# Mutating a nanobody against a Flavobacteriales glycosyltransferase

The starting design was a nanobody (VHH) modelled against a loop-rich surface of a glycosyltransferase from Flavobacteriales. Nothing here was measured: all structures and effects on binding are predictions.

Target sequence: MTNNKKLLLIFTRNPELGKCKTRLAATIGDKPALAIYTFLLRHTQNITAPLKAAKAVYYSEGIWENDLWDPAIYKKRLQEGEDLGQRMSNAFKEGFAQGYKKIIIIGSDMYDLSTDNLAHAFETLDKDDFVVGPAIDGGYYLLGMTRYAPSLFENKEWGTSSVLKDTLEDIKGERIALLPPKNDIDYYEDLKGIDAFDPFLKK

Starting nanobody: QVQLQESGGGLVQAGGSLRLSCAASGNISSINMMGWYRQAPGKEREFVAAITGDDITLYADSVKGRFTISRDNAKNTVYLQMNSLKPEDTAVYYCASNGRRYWGQGTQVTVSS

Computed backbone of the complex, before any changes:
């Protein structure tokens, strides 16, 4: 019932050897990097499956029919656009065109994200028009809105530390919720102090 | 390696103020964000405030309007000004850099009614 108004967009890369977590792989090798990415995908599935919202997984290269994303829970879509901004913009535009009122996008590579964090993010959109989860690297791990705002996806240097600053400037003066900052898993240093990753680092 | 040293904790009456400091040393060029977390007895460590290299400030809802985070780049130091303190602010306050990667040893803040 209530989840027909809420949509979670999950952007993911197909988990293929040598094509995932390449910065991490440069330190620990392709096989452990793929294993860690696959673990993060399962974590993302575990925390999103019970969330009371409609859910769509957007694949970067191709839709995989028989993977962890149960089609009874997740709609499977292909990312469309020339760059990350266009791909995200098109996903939000499609969701709003389908009648959703609160739309949030996340990636699939974040260990310290929880179901409660996502539920809270949707709750902030009851009174704010935008919600942003700042990533430590100068981007965001979460972006949500109550109306389509294409300017957020234009004139950005994706993958750089300017993304968070430029995003907040675009919505300056709007009603904005800023969530606590979180680390994504991108470099070897991001694994330190997290016991869950120890099995992948054995030699 | 980044080392963080907190100071400024103590005992204060409800309604009072404290200012915490966190000095960073070591590989300072790797720091993108510095901030504060706190942990009350028997509870999980929770986010309090953070500041980025572009002076974007972030606050937990429970401290907005009462706490202010700032930094002094010349000293590689971050400050947490805590005003209108309440007994529920009682906790060990930890400085952190780059989210939860590097932690200080913690400083006790106790707010008595």
């Amino acid at each position: 019932m209530t989840n027909n108004k809420k949509l979670l967009l999950i952007f993911t890369r197909n988990p293929e050897l040598g094509k995932c977590k390449t910065r991490l792989a440069a330190t620990i090798g392709d096989k452990p990097a793929l294993a860690i990415y696959t673990f993060l995908l399962r974590h993302t599935q575990n925390i999103t499956a019970p969330l009371k919202a409609a859910k769509a997984v957007y694949y970067s290269e191709g839709i995989w029919e028989n993977d962890l994303w149960d089609p009874a829970i997740y709609k499977k879509r292909l990312q469309e656009g020339e760059d990350l901004g266009q791909r995200m913009s098109n996903a939000f535009k499609e969701g709003f065109a389908q009648g959703y009122k609160k739309i949030i996008i996340i990636g699939s590579d974040m260990y310290d994200l929880s179901t409660d964090n996502l539920a809270h993010a949707f709750e902030t959109l009851d009174k704010d028009d935008f919600v942003v989860g700042p990533a430590i690297d100068g981007g965001y791990y979460l972006l949500g809105m109550t109306r389509y705002a294409p300017s957020l996806f234009e004139n950005k240097e994706w993958g750089t530390s300017s993304v968070l600053k430029d995003t907040l400037e675009d919505i300056k003066g709007e009603r904005i919720a800023l969530l606590p900052p979180k680390n994504d898993i991108d470099y070897y240093e991001d694994l330190k102090g997290i016991d869950a990753f120890d099995p992948f680092l054995k030699k | 390696q980044v080392q963080l040293q907190e100071s400024g904790g103590g005992l204060v009456q409800a309604g009072g103020s404290l200012r915490l400091s966190c000095a960073a040393s070591g590989n300072i060029s790797s720091i993108n964000m510095m901030g504060w977390y706190r942990q009350a007895p028997g509870k999980e460590r929770e986010f309090v405030a953070a500041i980025t290299g572009d002076d974007i400030t972030l606050y937990a809802d429970s401290v907005k309007g009462r706490f202010t985070i700032s930094r002094d780049n010349a000293k590689n130091t971050v400050y947490l000004q805590m005003n209108s303190l309440k007994p529920e602010d009682t906790a060990v306050y930890y400085c952190a850099s780059n989210g939860r990667r590097y932690w200080g040893q913690g400083t006790q803040v106790t707010v008595s009614s």

Residues are numbered sequentially along each chain, not by an antibody scheme. The binder's M33, F47 and L58 gathered around target P181, while its N32 and M33 lay against target I136. In CDR2, D54 and I56 rested on the target helix bearing K165. In CDR3, N98 made a backbone hydrogen bond to target N183, and R100 and R101 formed salt bridges with target D112 and D190, respectively.

## Trial 1: G99T

Threonine replaced G99 in CDR3, which grazed target I136 and N183. The mutation was predicted to impair binding and was dropped. The variant could not be placed reliably, so no contacts explained the result.

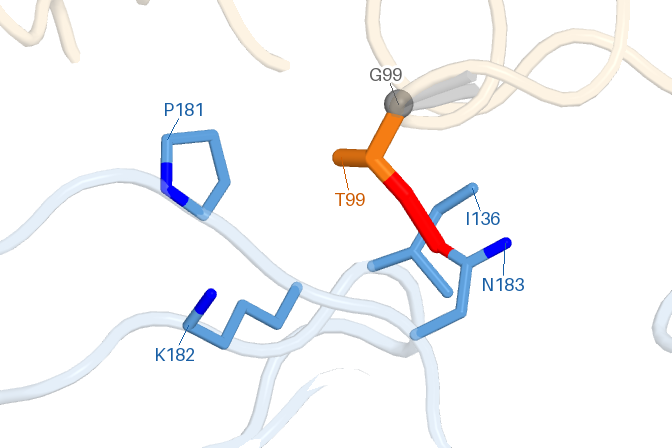
G99T beside target I136, P181, K182 and N183, with the old residue gray, the new one orange and target residues blue. Only one of the repeated predictions is pictured each time, with dashes for its possible hydrogen bonds; the text goes by what most predictions agree on, which may be fewer bonds.

## Trial 2: N32K

N32 in CDR1, which lay against target I136, became lysine. This variant was predicted to bind better and became the running best. K32 only brushed target I136 and D137, but its positive charge may have suited the nearby aspartate.

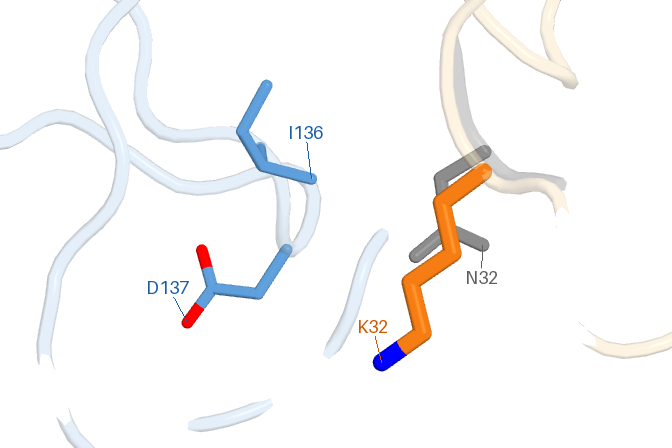
N32K beside target I136 and D137.

## Trial 3: M33L

M33 in CDR1 touched target I136 and P181 and was changed to leucine. The predicted effect was negative, so methionine stayed. No dependable pose emerged; perhaps branched leucine could not span these residues as the longer, flexible methionine did.

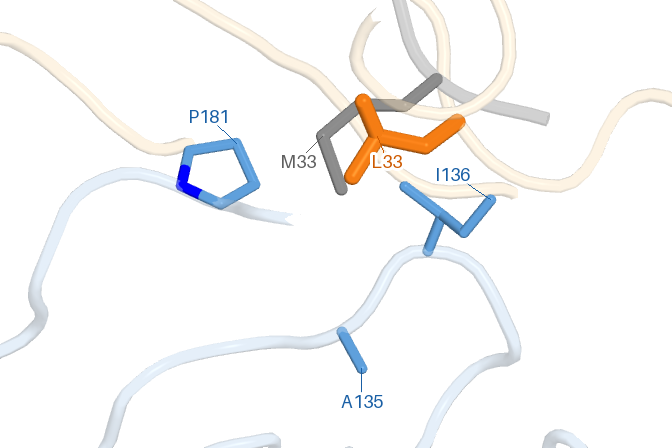
M33L with target A135, I136 and P181.

## Trial 4: I56W

Tryptophan replaced I56 in CDR2, which sat on L164, K165 and L168 of the target helix. The variant was predicted to bind far worse and was discarded. Its placement was uncertain, but the indole ring was plausibly too bulky for this patch.

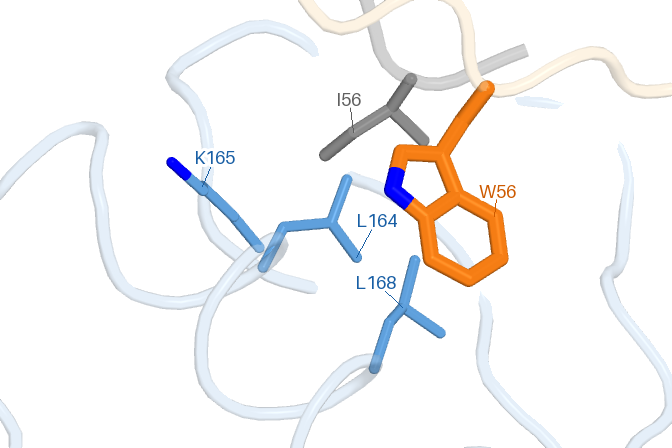
I56W with target L164, K165 and L168.

## Trial 5: R101T

R101 in CDR3, the salt-bridge partner of target D190, became threonine. The mutation was predicted to be advantageous and joined N32K in the running best. T101 only skimmed target N183, E189 and K192, while binder R100 gained a backbone hydrogen bond to target N183. The smaller residue may have let the loop settle, outweighing the lost charge pair.

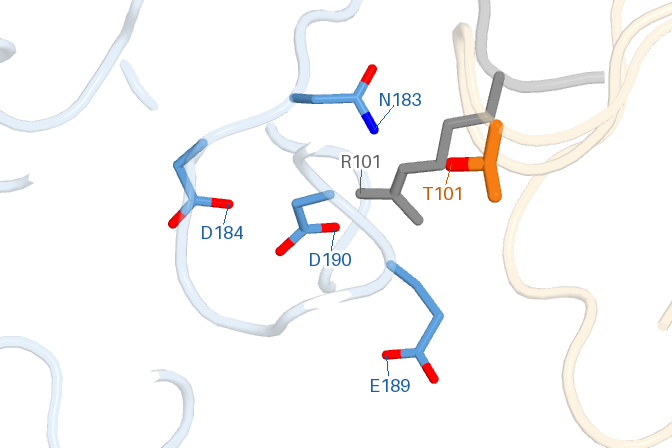
R101T near target N183, D184, E189 and D190.

## Trial 6: M33L

With T101 in place, leucine again replaced binder M33, which still contacted target I136 and P181. The predicted effect was strongly negative, and methionine was retained. Again there was no reliable pose, though losses in both backgrounds suggested that methionine's shape mattered as well as its hydrophobicity.

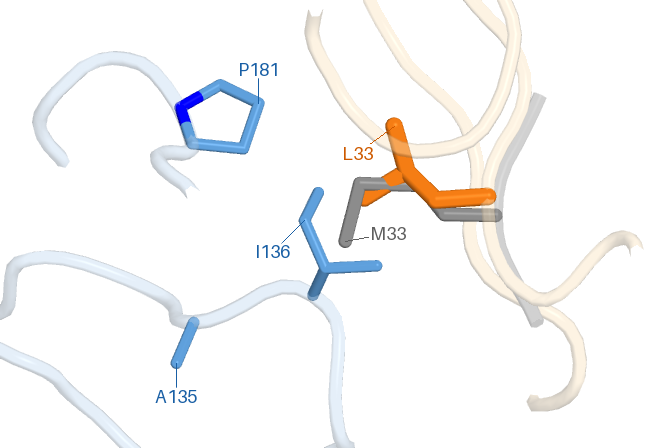
M33L beside target A135, I136 and P181.

## Trial 7: L58S

L58 in CDR2 nestled against target P134, L178 and P181 and was mutated to serine. This was predicted to be highly damaging and was not kept. The model found no convincing placement. A small polar side chain probably covered this nonpolar patch poorly.

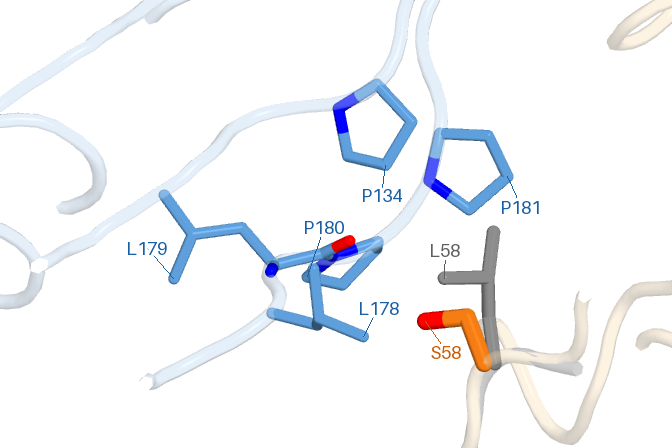
L58S laid onto the earlier design's pose, with target P134 and L178 to P181.

## Trial 8: L58W

The same binder leucine, on target P134, L178 and P181, next became tryptophan. The variant was predicted to bind worse and was set aside. W58 kept those contacts and added a hydrogen bond to the backbone of target L179. However, binder I56 lost target L164, and binder N98 and R100 lost their backbone hydrogen bonds to target N183. Fitting the large ring apparently disturbed the wider interface.

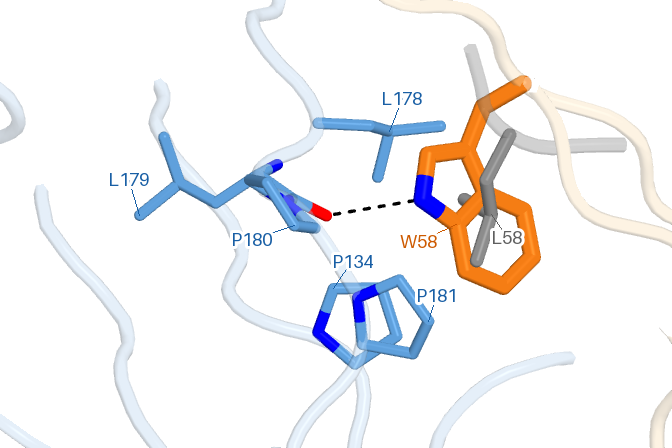
L58W with target P134 and L178 to P181.

## Trial 9: I56L

Binder I56, resting on target L164, K165 and L168, was exchanged for its isomer leucine. The mutation was predicted to impair binding, so isoleucine remained. L56 touched the same residues, but binder L58 left target P181, the CDR3 backbone hydrogen bonds to target N183 disappeared, and binder R100 approached the like-charged target K182. Different branching may have tilted the whole nanobody.

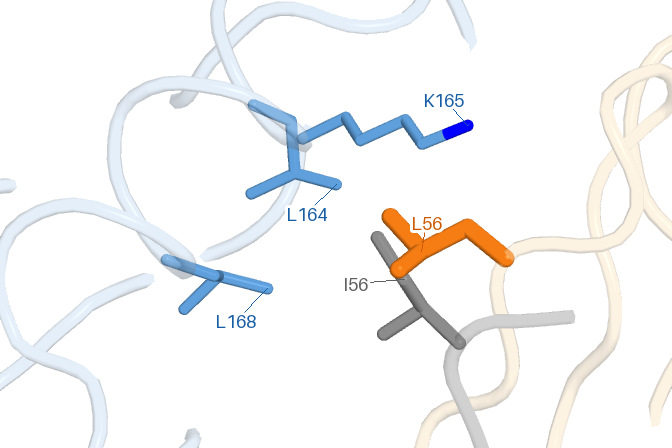
I56L beside target L164, K165 and L168.

## Trial 10: D54E

D54 in CDR2, which leaned on target K165, was lengthened to glutamate. The mutation was predicted to be tolerated, with binding about the same, and the running best kept aspartate. E54 still met target K165, although binder I56 lost target L164. Either acidic residue seemed to suit the lysine.

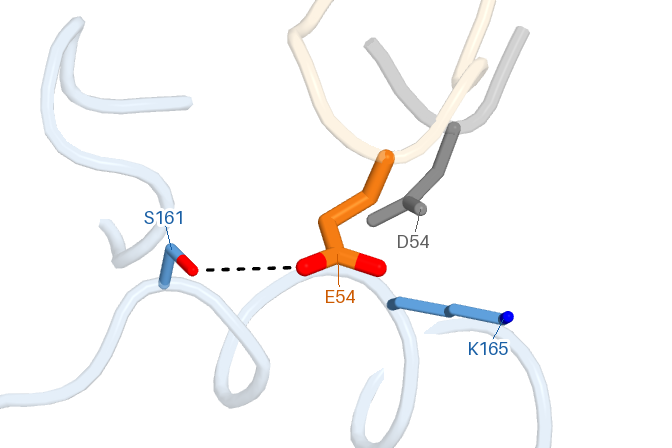
D54E near target S161 and K165.

## Trial 11: A50I

Isoleucine replaced A50 in CDR2, which just reached target P181. The variant was predicted to bind much worse and was dropped. Without a trustworthy pose the cause remained uncertain, but the added bulk may have crowded an already enclosed proline.

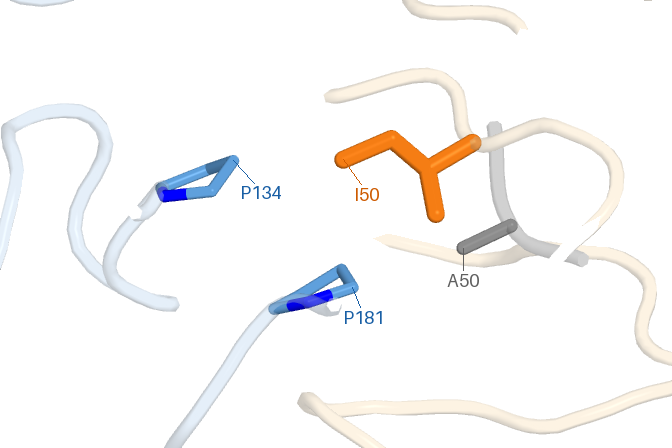
A50I with target P134 and P181.

## Trial 12: R100H

Binder R100 lay against target D112 in a salt bridge and made a backbone hydrogen bond to target N183. Its mutation to histidine was predicted to be damaging, and arginine stayed. H100 kept only a glancing contact with target D112, and binder N98 also lost its hydrogen bond to target N183. Shorter and mostly uncharged, histidine was probably a poor partner for the aspartate.

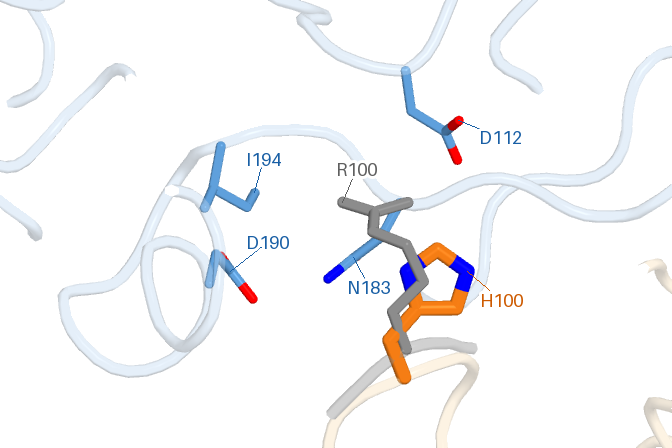
R100H with target D112, N183, D190 and I194.

## Trial 13: L58V

Binder L58, in contact with target P134, L178 and P181, was shortened to valine. The mutation was predicted to improve binding and entered the running best. V58 gave up target P134 but held L178 and P181, and binder A50 now pressed against that central proline. A compact hydrophobic residue may have let CDR2 sit closer.

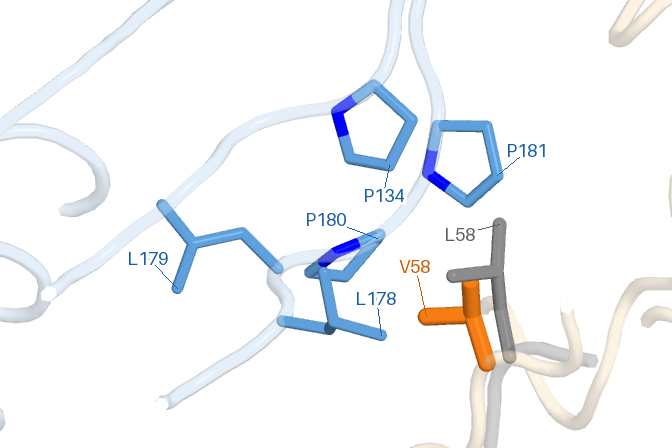
L58V beside target P134 and L178 to P181.

## Trial 14: G99T

In a binder now carrying K32, V58 and T101, threonine again replaced G99, which lightly touched target I136 and N183. This time the predicted effect was positive, and the mutation was kept. T99 fitted against target P181, K182 and N183 and hydrogen-bonded to N183. Binder K32 closed onto target I136, while binder R100 packed against target D112 and gained a hydrogen bond to the backbone of target D190. The reversal from trial 1 suggested that the intervening mutations had positioned the loop to use threonine, though no variant showed which was responsible.

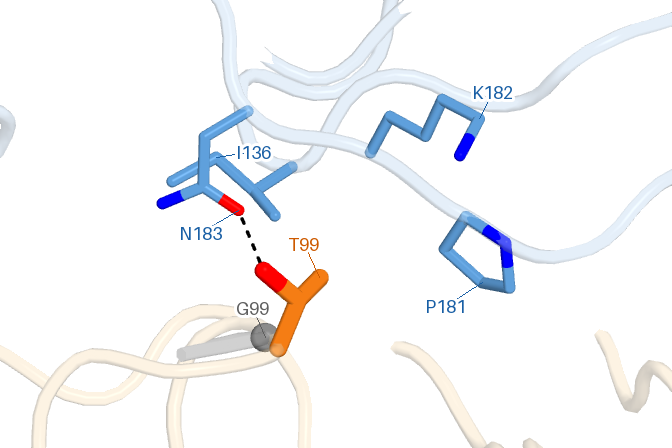
G99T with target I136, P181, K182 and N183.

## Trial 15: V58A

Binder V58, lying on target L178 and P181, was trimmed to alanine. This was predicted to impair binding severely, so valine remained. A58 reached only target P181. Binder D54 lost target K165, binder T99 lost target P181, and binder R100 lost its hydrogen bond to target D190. A methyl group was probably too small to support the interface here.

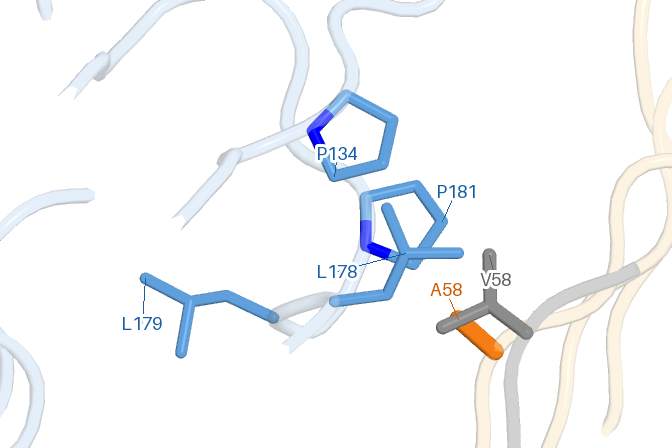
V58A with target P134, L178, L179 and P181.

## Trial 16: T99H

Histidine replaced binder T99, which contacted target P181, K182 and N183 and hydrogen-bonded to the last. The variant was predicted to bind far worse and was discarded. H99 touched target I136, K182 and N183 and formed hydrogen bonds to target D112 and the P181 backbone. Meanwhile binder R100 lost its packing on target D112 and I194 and its hydrogen bond to target D190. The ring seemed to gain its contacts at the arginine's expense.

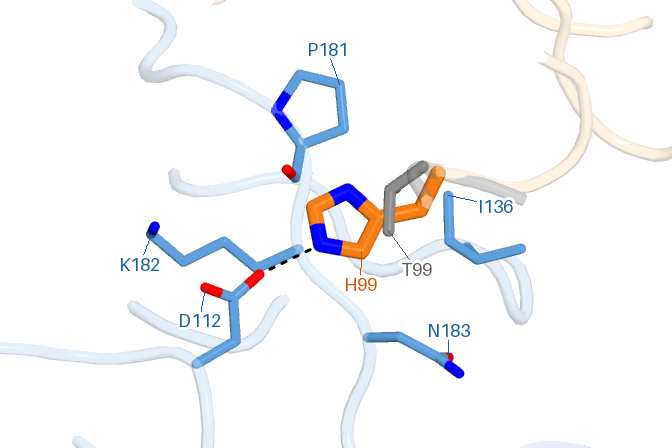
T99H with target D112, I136, P181, K182 and N183.

## The final design: N32K, L58V, G99T and R101T

The overall best design came from trial 14. It was predicted to bind far better than the starting nanobody, and its interface was modelled with confidence.

Final nanobody: QVQLQESGGGLVQAGGSLRLSCAASGNISSIKMMGWYRQAPGKEREFVAAITGDDITVYADSVKGRFTISRDNAKNTVYLQMNSLKPEDTAVYYCASNTRTYWGQGTQVTVSS

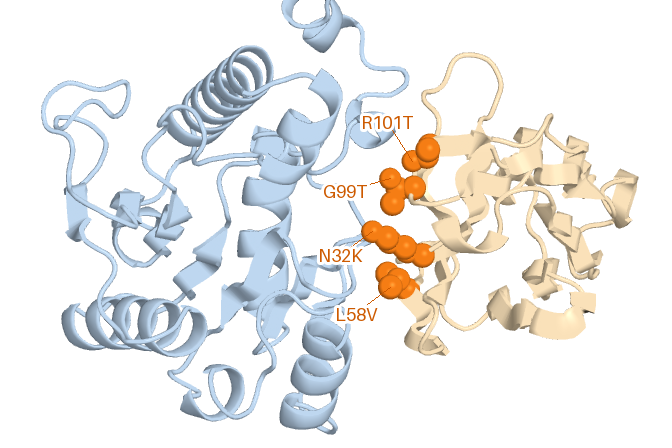
The final complex, with the target pale blue, the binder pale orange and the side chains changed by N32K, L58V, G99T and R101T as orange spheres.

## What this target wants from a binder

The predictions favored closely fitted nonpolar side chains around target P181: flexible methionine at binder position 33, small alanine at 50 and valine at 58, alongside F47, which was never varied. Against the target helix, they favored isoleucine at binder position 56 and accepted either acidic residue at 54. Lysine was preferred to asparagine at binder position 32, near target I136 and D137.

In CDR3, they favored arginine at 100 to pair with target D112, threonine at 101 and, with the other mutations present, threonine at 99 to join N98 in hydrogen bonding to target N183.

The predictions argued against leucine at binder positions 33 and 56, extra bulk at 50, 56 and 58, serine or alanine at 58, and histidine at 99 or 100. They also disfavored a new local hydrogen bond when it came with lost contacts elsewhere in the interface.